Editing a helical minibinder against a Kentron lipoprotein

The target was a protein from Candidatus Kentron sp. SD that contains an ABC-type transport auxiliary lipoprotein component domain. The sequence used may represent only one domain.

Target: MKTTTKNPWLAKLSWATLAITLLGGCATTSKPINHYLMSPIAPLAAPSPVNLALGIGPVTLAHYLRRQNIVARESPTRVRIASNDRWAAPLDAHLSALLATNLRRRLGLSRISTFPWPQAACVDYQLTVHVARFIYDADRVHLDARWRFLDNQSSVVAEHFSGIEERCGPDYDSIVDAMSRAVGRLSDEIAEVIHRDRSKSFRPGVCSTRGRAEPPSADPG

Starting binder, 66 residues: DHKEEEKKELEEDIKEALEEIKENLKKLEYYLKKGDYSDKEIKSTIKKIDTGIHVIIFSAMIIENL

The two are predicted to dock like this:
């Protein structure tokens, strides 16, 4: 009496288990990549109009910031470049546009150009900005920037340094919101210098007077 | 190559940051010698030195990981 019961189901179950394991392993998904933009920040006070034509830019970055990834400090000895959290636009161009919007709201300027502007654009003063620090560290964002005003002969008429800190949580939505607020405060400092120094450094130029109606010439050629 | 070009750029930043630190240390020494300064002036000078040190640290860490 031969009992030859082989359960080919055990072999099939072994293959099915292996196949399910392989399919499960192949079905793992990558973490999503998040893209961020900063938002303009409204001025704290009503805009105070200024009669200037202002060119914004270039905005330059320290080289460690010249990347799509958001840079943050992981620990006192470790820098983290976020692998899945990125700027939706080049950071220098994004900052230039953001500053232009923020300053228009603060200064009531009708004539703001962003670098590079066409030859036909009239610019009385150029604002250049160099960003040395723009990171999340521990419980806040740091924004350290040097900024300069150049006249129409490219002479430096003002130079300033801003070191700004904004508290936030460790999530990137909170971090980018704090970065927006930091740029808003930078915009407040820039506008304050323009207002304070109007009588000394920032005089109406040729561009600013073009906005006024001029009587027609009585002597046409 | 690309990595060598990025390293050179980061080293230029370190060099510029070092020069800014030197300038602000001289300014701090001038304030202490003269004795005619405000708290805001001292704080601003120290902040610029801190910023320069930070640029060096971040740039050096990225070079190490190239």
């Amino acid at each position: 009496m031969k009992t030859t019961t082989k359960n080919p189901w055990l072999a099939k179950l072994s293959w099915a288990t292996l196949a399910i394991t392989l399919l499960g392993g192949c079905a793992t998904t990558s973490k999503p990549i998040n893209h961020y933009l900063m938002s303009p920040i409204a001025p704290l006070a009503a805009p105070s109009p200024v009669n200037l034509a202002l060119g914004i830019g270039p905005v330059t970055l320290a080289h460690y910031l010249r990347r799509q990834n958001i840079v943050a400090r992981e620990s006192p000895t470790r820098v983290r470049i976020a692998s899945n959290d990125r700027w939706a636009a080049p950071l220098d161009a994004h900052l230039s546009a953001l500053l232009a919007t923020n300053l228009r709201r603060r200064l009531g300027l009708s004539r703001i150009s962003t670098f590079p502007w066409p030859q036909a654009a009239c610019v009385d003063y150029q604002l250049t900005v160099h960003v040395a620090r723009f990171i999340y560290d521990a419980d806040r964002v740091h924004l350290d920037a040097r900024w300069r005003f150049l006249d129409n002969q490219s002479s430096v008429v003002a130079e300033h340094f801003s070191g700004i800190e904004e508290r936030c949580g460790p999530d990137y939505d909170s971090i980018v919101d704090a970065m927006s607020r930091a740029v808003g405060r930078l915009s407040d400092e820039i506008a304050e210098v323009i207002h304070r120094d109007r009588s000394k450094s920032f005089r109406p130029g040729v561009c600013s007077t073009r906005g006024r109606a001029e009587p027609p010439s009585a002597d046409p050629g | 190559d690309h990595k060598e070009e990025e390293k050179k750029e980061l080293e230029e930043d370190i060099k510029e940051a070092l020069e800014e630190i030197k300038e602000n240390l001289k300014k701090l020494e001038y304030y202490l010698k003269k004795g005619d300064y405000s708290d805001k002036e001292i704080k601003s000078t120290i902040k610029k030195i801190d910023t320069g040190i930070h640029v060096i640290i971040f740039s050096a860490m990225i070079i190490e990981n190239l």

The site spanned a helical stretch of the target carrying H63 and Y64, nearby loops, and strands bearing V79, R133, D144 and F161. The binder met it with two helices. Nothing was measured here: all structures and binding effects came from a predictive model.

1. The first mutant carried T51S. On the binder's second helix, T51 hydrogen-bonded to target D144 and packed against D144 and F161. Predicted affinity was essentially unchanged, and the edit was not kept. Serine made the same contacts, suggesting that threonine's methyl group added little.

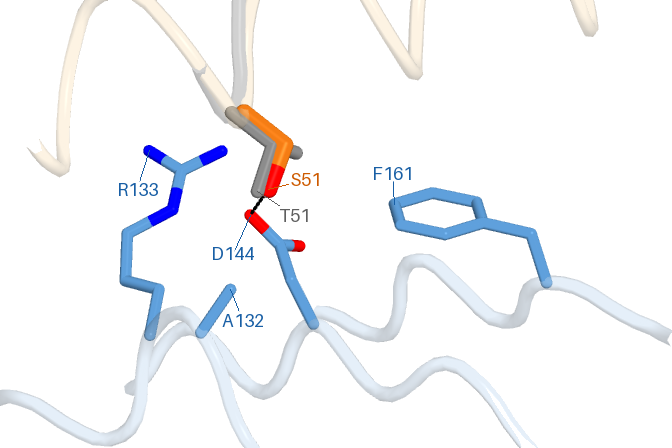
T51S near target D144 and F161, with the old side chain in gray, the new one in orange and target residues in blue. The close-ups each come from a single predicted structure, whose polar contacts are dashed; only those that persist from model to model count as bonds in the text.

2. This mutant combined D50L, T51S, I57M and F58N. D50 formed a salt bridge with target R133, T51 bonded to D144, I57 grazed R73, and F58 nestled among Y64, V71, R73, V79 and I135. Computed binding went down sharply. The model could not place the binder reliably. Losing both a charge pair and a large hydrophobic contact was a plausible cause, though the effects could not be separated.

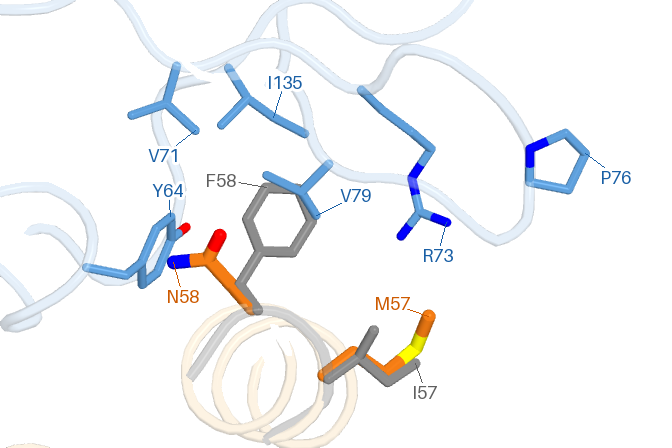
F58N and I57M overlaid on the earlier pose, near target Y64, R73, V79 and I135.

3. D50N replaced the aspartate paired with target R133 by its neutral amide. Predicted affinity was lower. Asparagine hardly reached R133, and binder K47 also lost its salt bridge with D144 and its packing on G163. A similar shape apparently could not substitute for the negative charge.

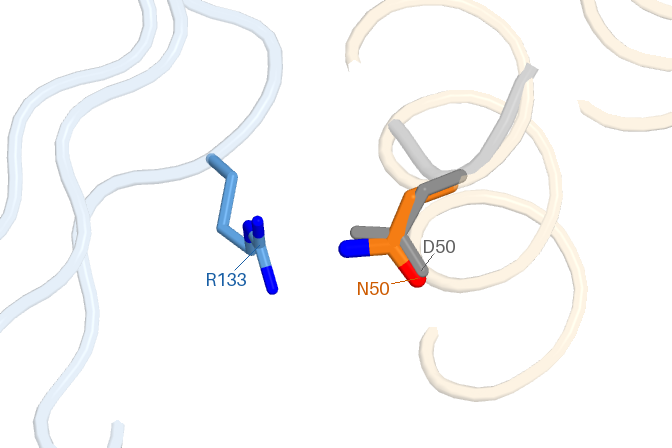
D50N beside target R133.

4. Near the end of the second helix, I62L changed a residue resting against target Y64. Computed binding held steady, so isoleucine stayed. Leucine also leaned on Y64, and either hydrophobic shape seemed to serve.

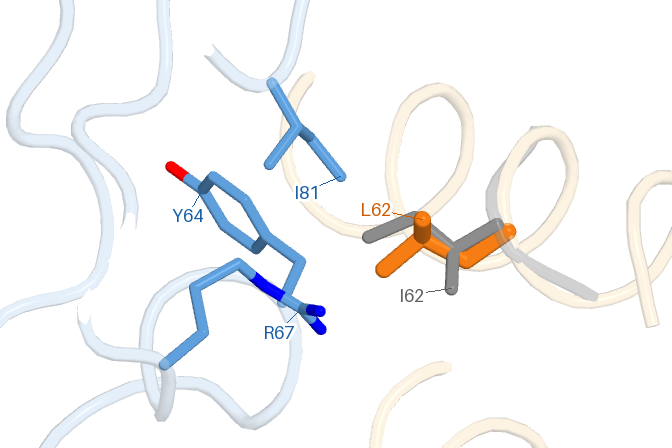
I62L with target Y64, R67 and I81.

5. K47F swapped a lysine that formed salt bridges with target D144 and E165, touched G163 and sat near the like-charged R133. Predicted affinity hardly moved, and lysine was retained. Phenylalanine packed against D144, S162 and G163, while binder T51 lost touch with F161. New packing and relief from repulsion may have offset the lost salt bridges.

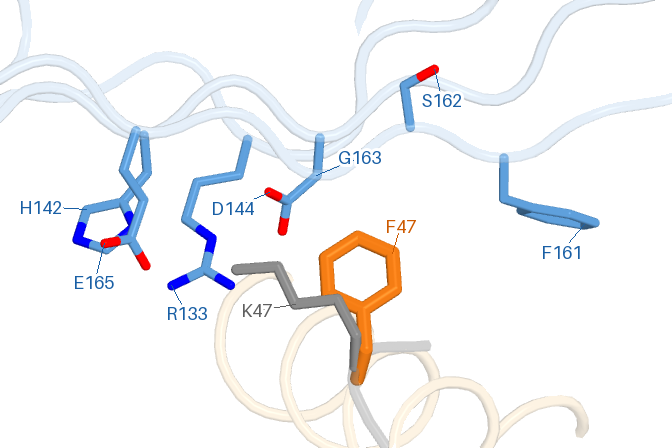
K47F among target R133, D144, G163 and E165.

6. D50L, now alone, put a hydrophobic side chain in place of the partner of target R133. Computed binding went far down. No dependable pose emerged. Like asparagine, leucine lacked the charge, and it could not hydrogen-bond to the arginine either, which may explain the larger loss. This edit could have accounted for mutant 2 by itself.

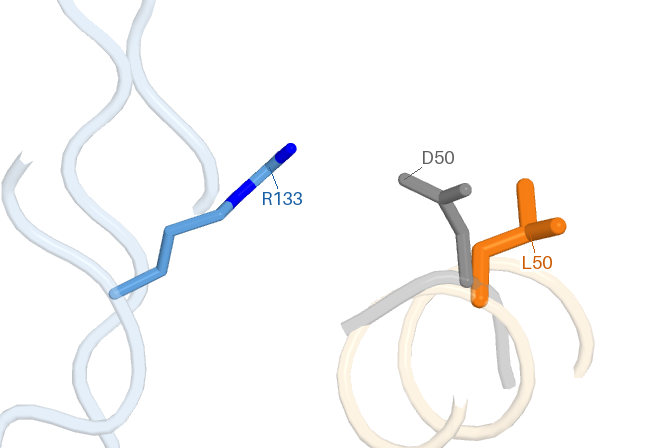
D50L next to target R133.

7. Next came E9K, L10F, D13L and V55I. On the first helix, E9, L10 and D13 all touched target H63, with L10 also reaching Y64 and D13 hydrogen-bonding to the histidine's side chain and backbone. V55 lay against A132. Predicted affinity was much lower. The binder's placement became uncertain. Leucine could not supply D13's hydrogen bonds, but any of the edits might have contributed.

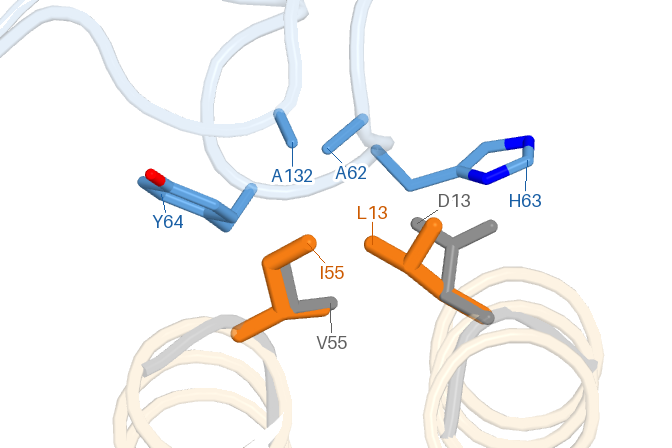
D13L and V55I laid onto the earlier pose, with target A62, H63, Y64 and A132.

8. L10I rearranged the side chain that packed against target H63 and Y64. Computed binding went down. Isoleucine kept H63 but lost Y64, probably because branching nearer the backbone shortened its reach toward the tyrosine.

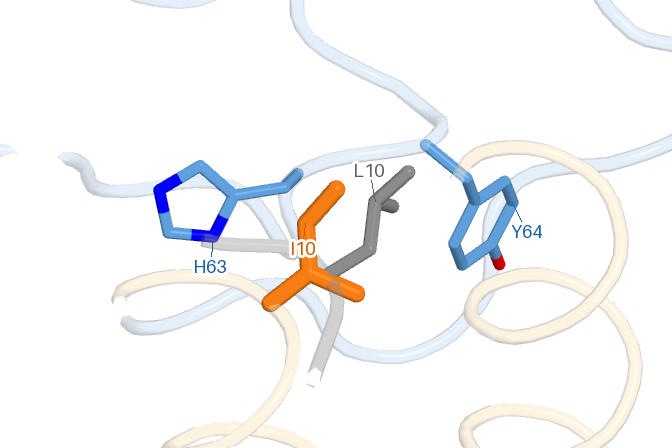
L10I beside target H63 and Y64.

9. E9Q, K47H, D50N and V55L arrived together. The old residues contacted, respectively, target H63, the acidic pair D144 and E165, R133, and A132. The result was a far lower predicted affinity. The model settled on no trustworthy arrangement. D50N alone had cost less, so the other edits probably added to the damage.

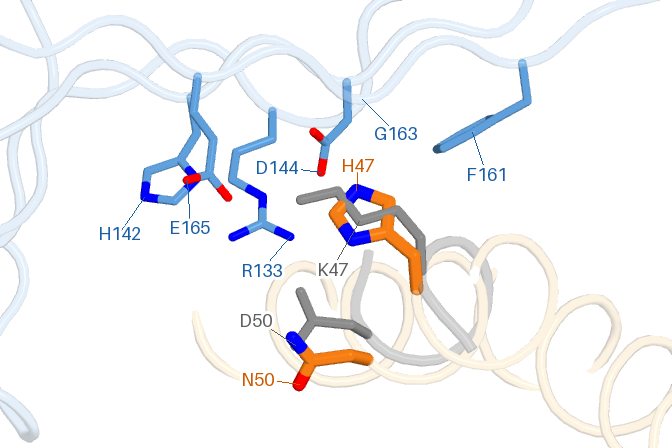
K47H and D50N overlaid on the earlier pose, near target R133, D144 and E165.

10. S44L altered a serine on the second helix that had no consistent contact with the target. Computed binding went up, making this the best design so far. Leucine packed against target F161, likely covering an aromatic surface that serine was too small and polar to use. Binder D50 also came near the like-charged D144, without cancelling the gain.

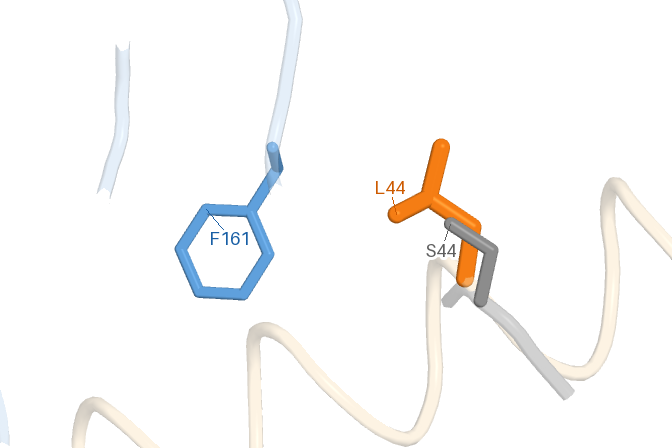
S44L alongside target F161.

11. Onto that design went E9W, E20Q, F58H and I62L. E9 touched target H63, E20 formed a salt bridge with R146, F58 filled the patch around Y64 and I135, and I62 met Y64 and I81. Predicted affinity was markedly lower. The binder shifted to another surface: W9 met target R104, Q20 met P116 and P118, H58 hydrogen-bonded to H94, and L62 touched P40. A more polar residue at 58 may have loosened the original pose, though that edit was not isolated.

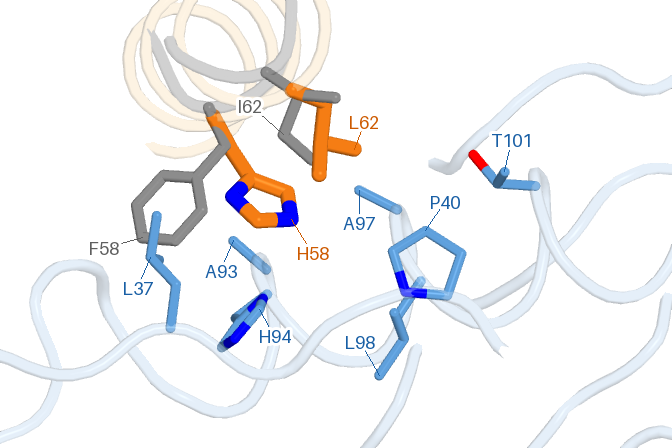
F58H and I62L near target P40, H94 and A97, with the earlier binder laid onto the mutant's pose.

12. L44R put a long, charged side chain where leucine lay against target F161. Down went the computed binding. Arginine only brushed F161, and binder F58 lost its contact with R73. Together with the serine result, this suggested that F161 preferred a hydrophobic neighbor.

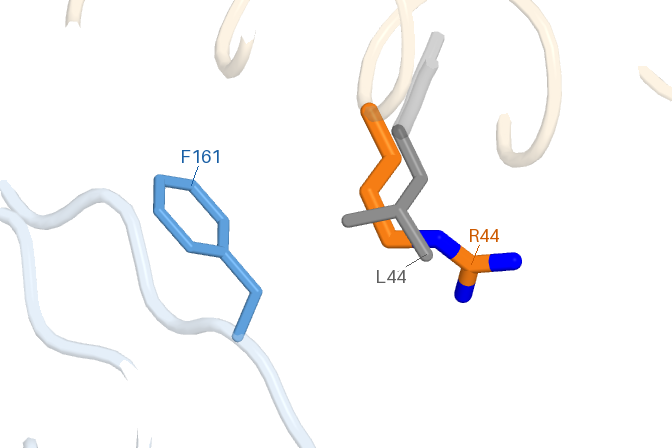
L44R beside target F161.

13. E9K reversed the charge of a residue resting on target H63. Predicted affinity stayed about level, and the edit was set aside. Lysine packed on H63 too, so this contact seemed indifferent to the sign of the charge.

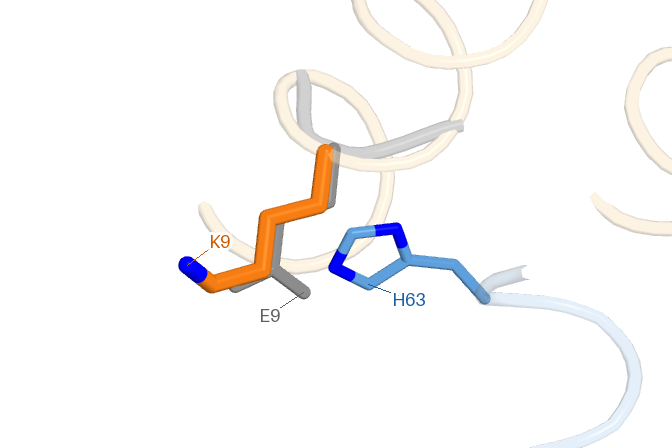
E9K next to target H63.

14. This mutant joined E9K, D13I, D50L and F58L. E9 and D13 contacted target H63, D50 paired with R133, and F58 sat in the patch around Y64. Computed binding went down steeply. No convincing pose was found. D50L had done similar harm alone, so the result said little about its companions.

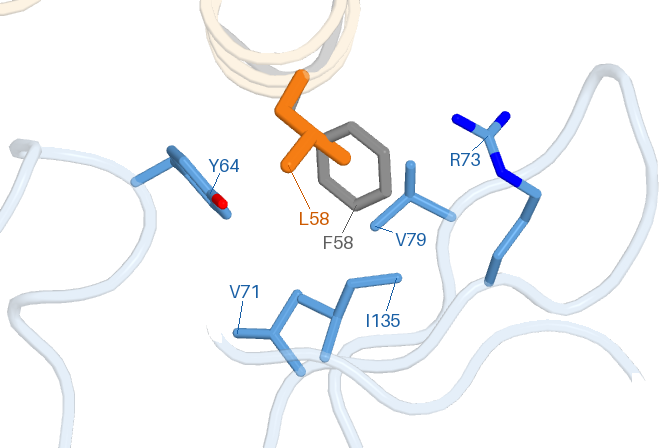
F58L laid onto the earlier pose, among target Y64, V71, R73, V79 and I135.

15. E9G, A17S, F58L and N65Q were applied to the S44L design. E9 packed on target H63 and F58 on Y64, V71, R73, V79 and I135, while A17 and N65 had no lasting target contacts. Predicted affinity was higher, and all four edits entered the best design so far. G9 hydrogen-bonded to H63 through its backbone, and Q65 reached the backbone of V79. L58 kept Y64, R73 and I135, S17 made no steady contact, and binder M61 gained packing on R78. The new hydrogen bonds may have helped, but no single edit could be credited.

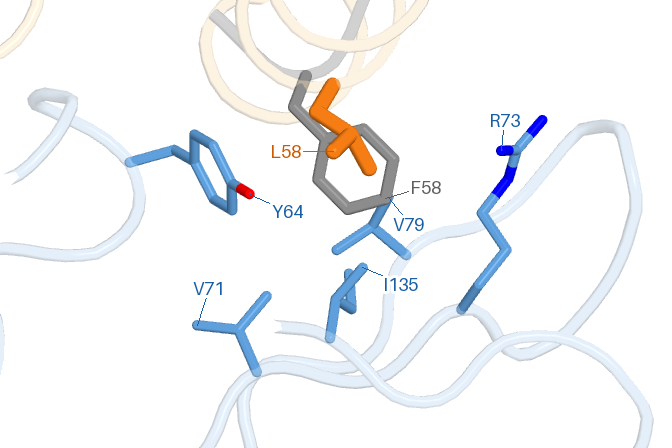
F58L with target Y64, V71, R73, V79 and I135.

16. L10W placed a large aromatic side chain where leucine touched target H63 and Y64. Computed binding went a long way down. Tryptophan still packed on both, and binder D13 even gained contact with A62, so the contacts did not explain the loss. The ring may have been too bulky to fit comfortably.

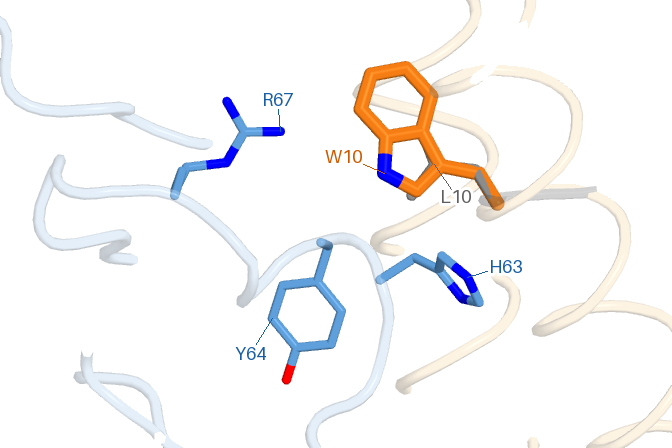
L10W near target H63, Y64 and R67.

The best design overall was mutant 15, carrying E9G, A17S, S44L, F58L and N65Q. Its interface was confidently modelled, and its predicted affinity was far higher than that of the starting binder.

Final binder: DHKEEEKKGLEEDIKESLEEIKENLKKLEYYLKKGDYSDKEIKLTIKKIDTGIHVIILSAMIIEQL

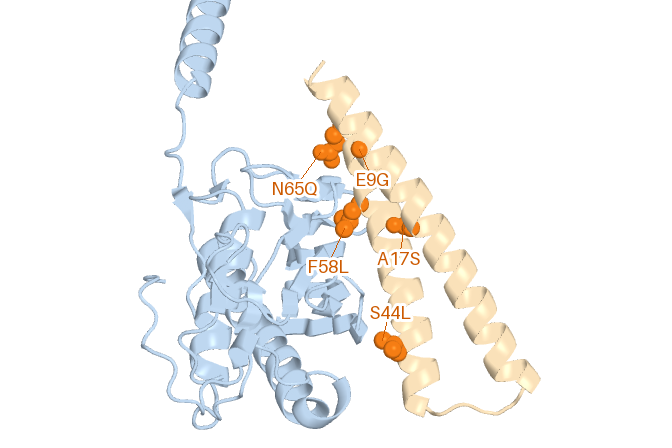
The final complex, with the target in pale blue, the binder in pale orange and side chains that differ from the start as orange spheres.

For this target, the predictions favored an aspartate at binder position 50 to pair with target R133, a leucine at 44 to cover F161, and a leucine at 10 against H63 and Y64. Hydrophobic residues at binder positions 58, 61 and 62 covered the target patch around Y64, V79 and I135, and position 58 did not have to be aromatic.

Polar contacts completed the modelled interface: binder D13 and the G9 backbone with target H63, E6 with R67, E20 with R146, a hydroxyl at 51 with D144, H54 with R133, and Q65 with the V79 backbone. Their individual worth was not established. Positions 9, 47, 51 and 62 each tolerated the single substitution tried there.

The predictions argued against removing the charge at 50, placing serine or arginine at 44, or exchanging L10 for isoleucine or tryptophan. They also suggested caution with polar residues at 58 and hydrophobic ones at 13, although those appeared only alongside other edits.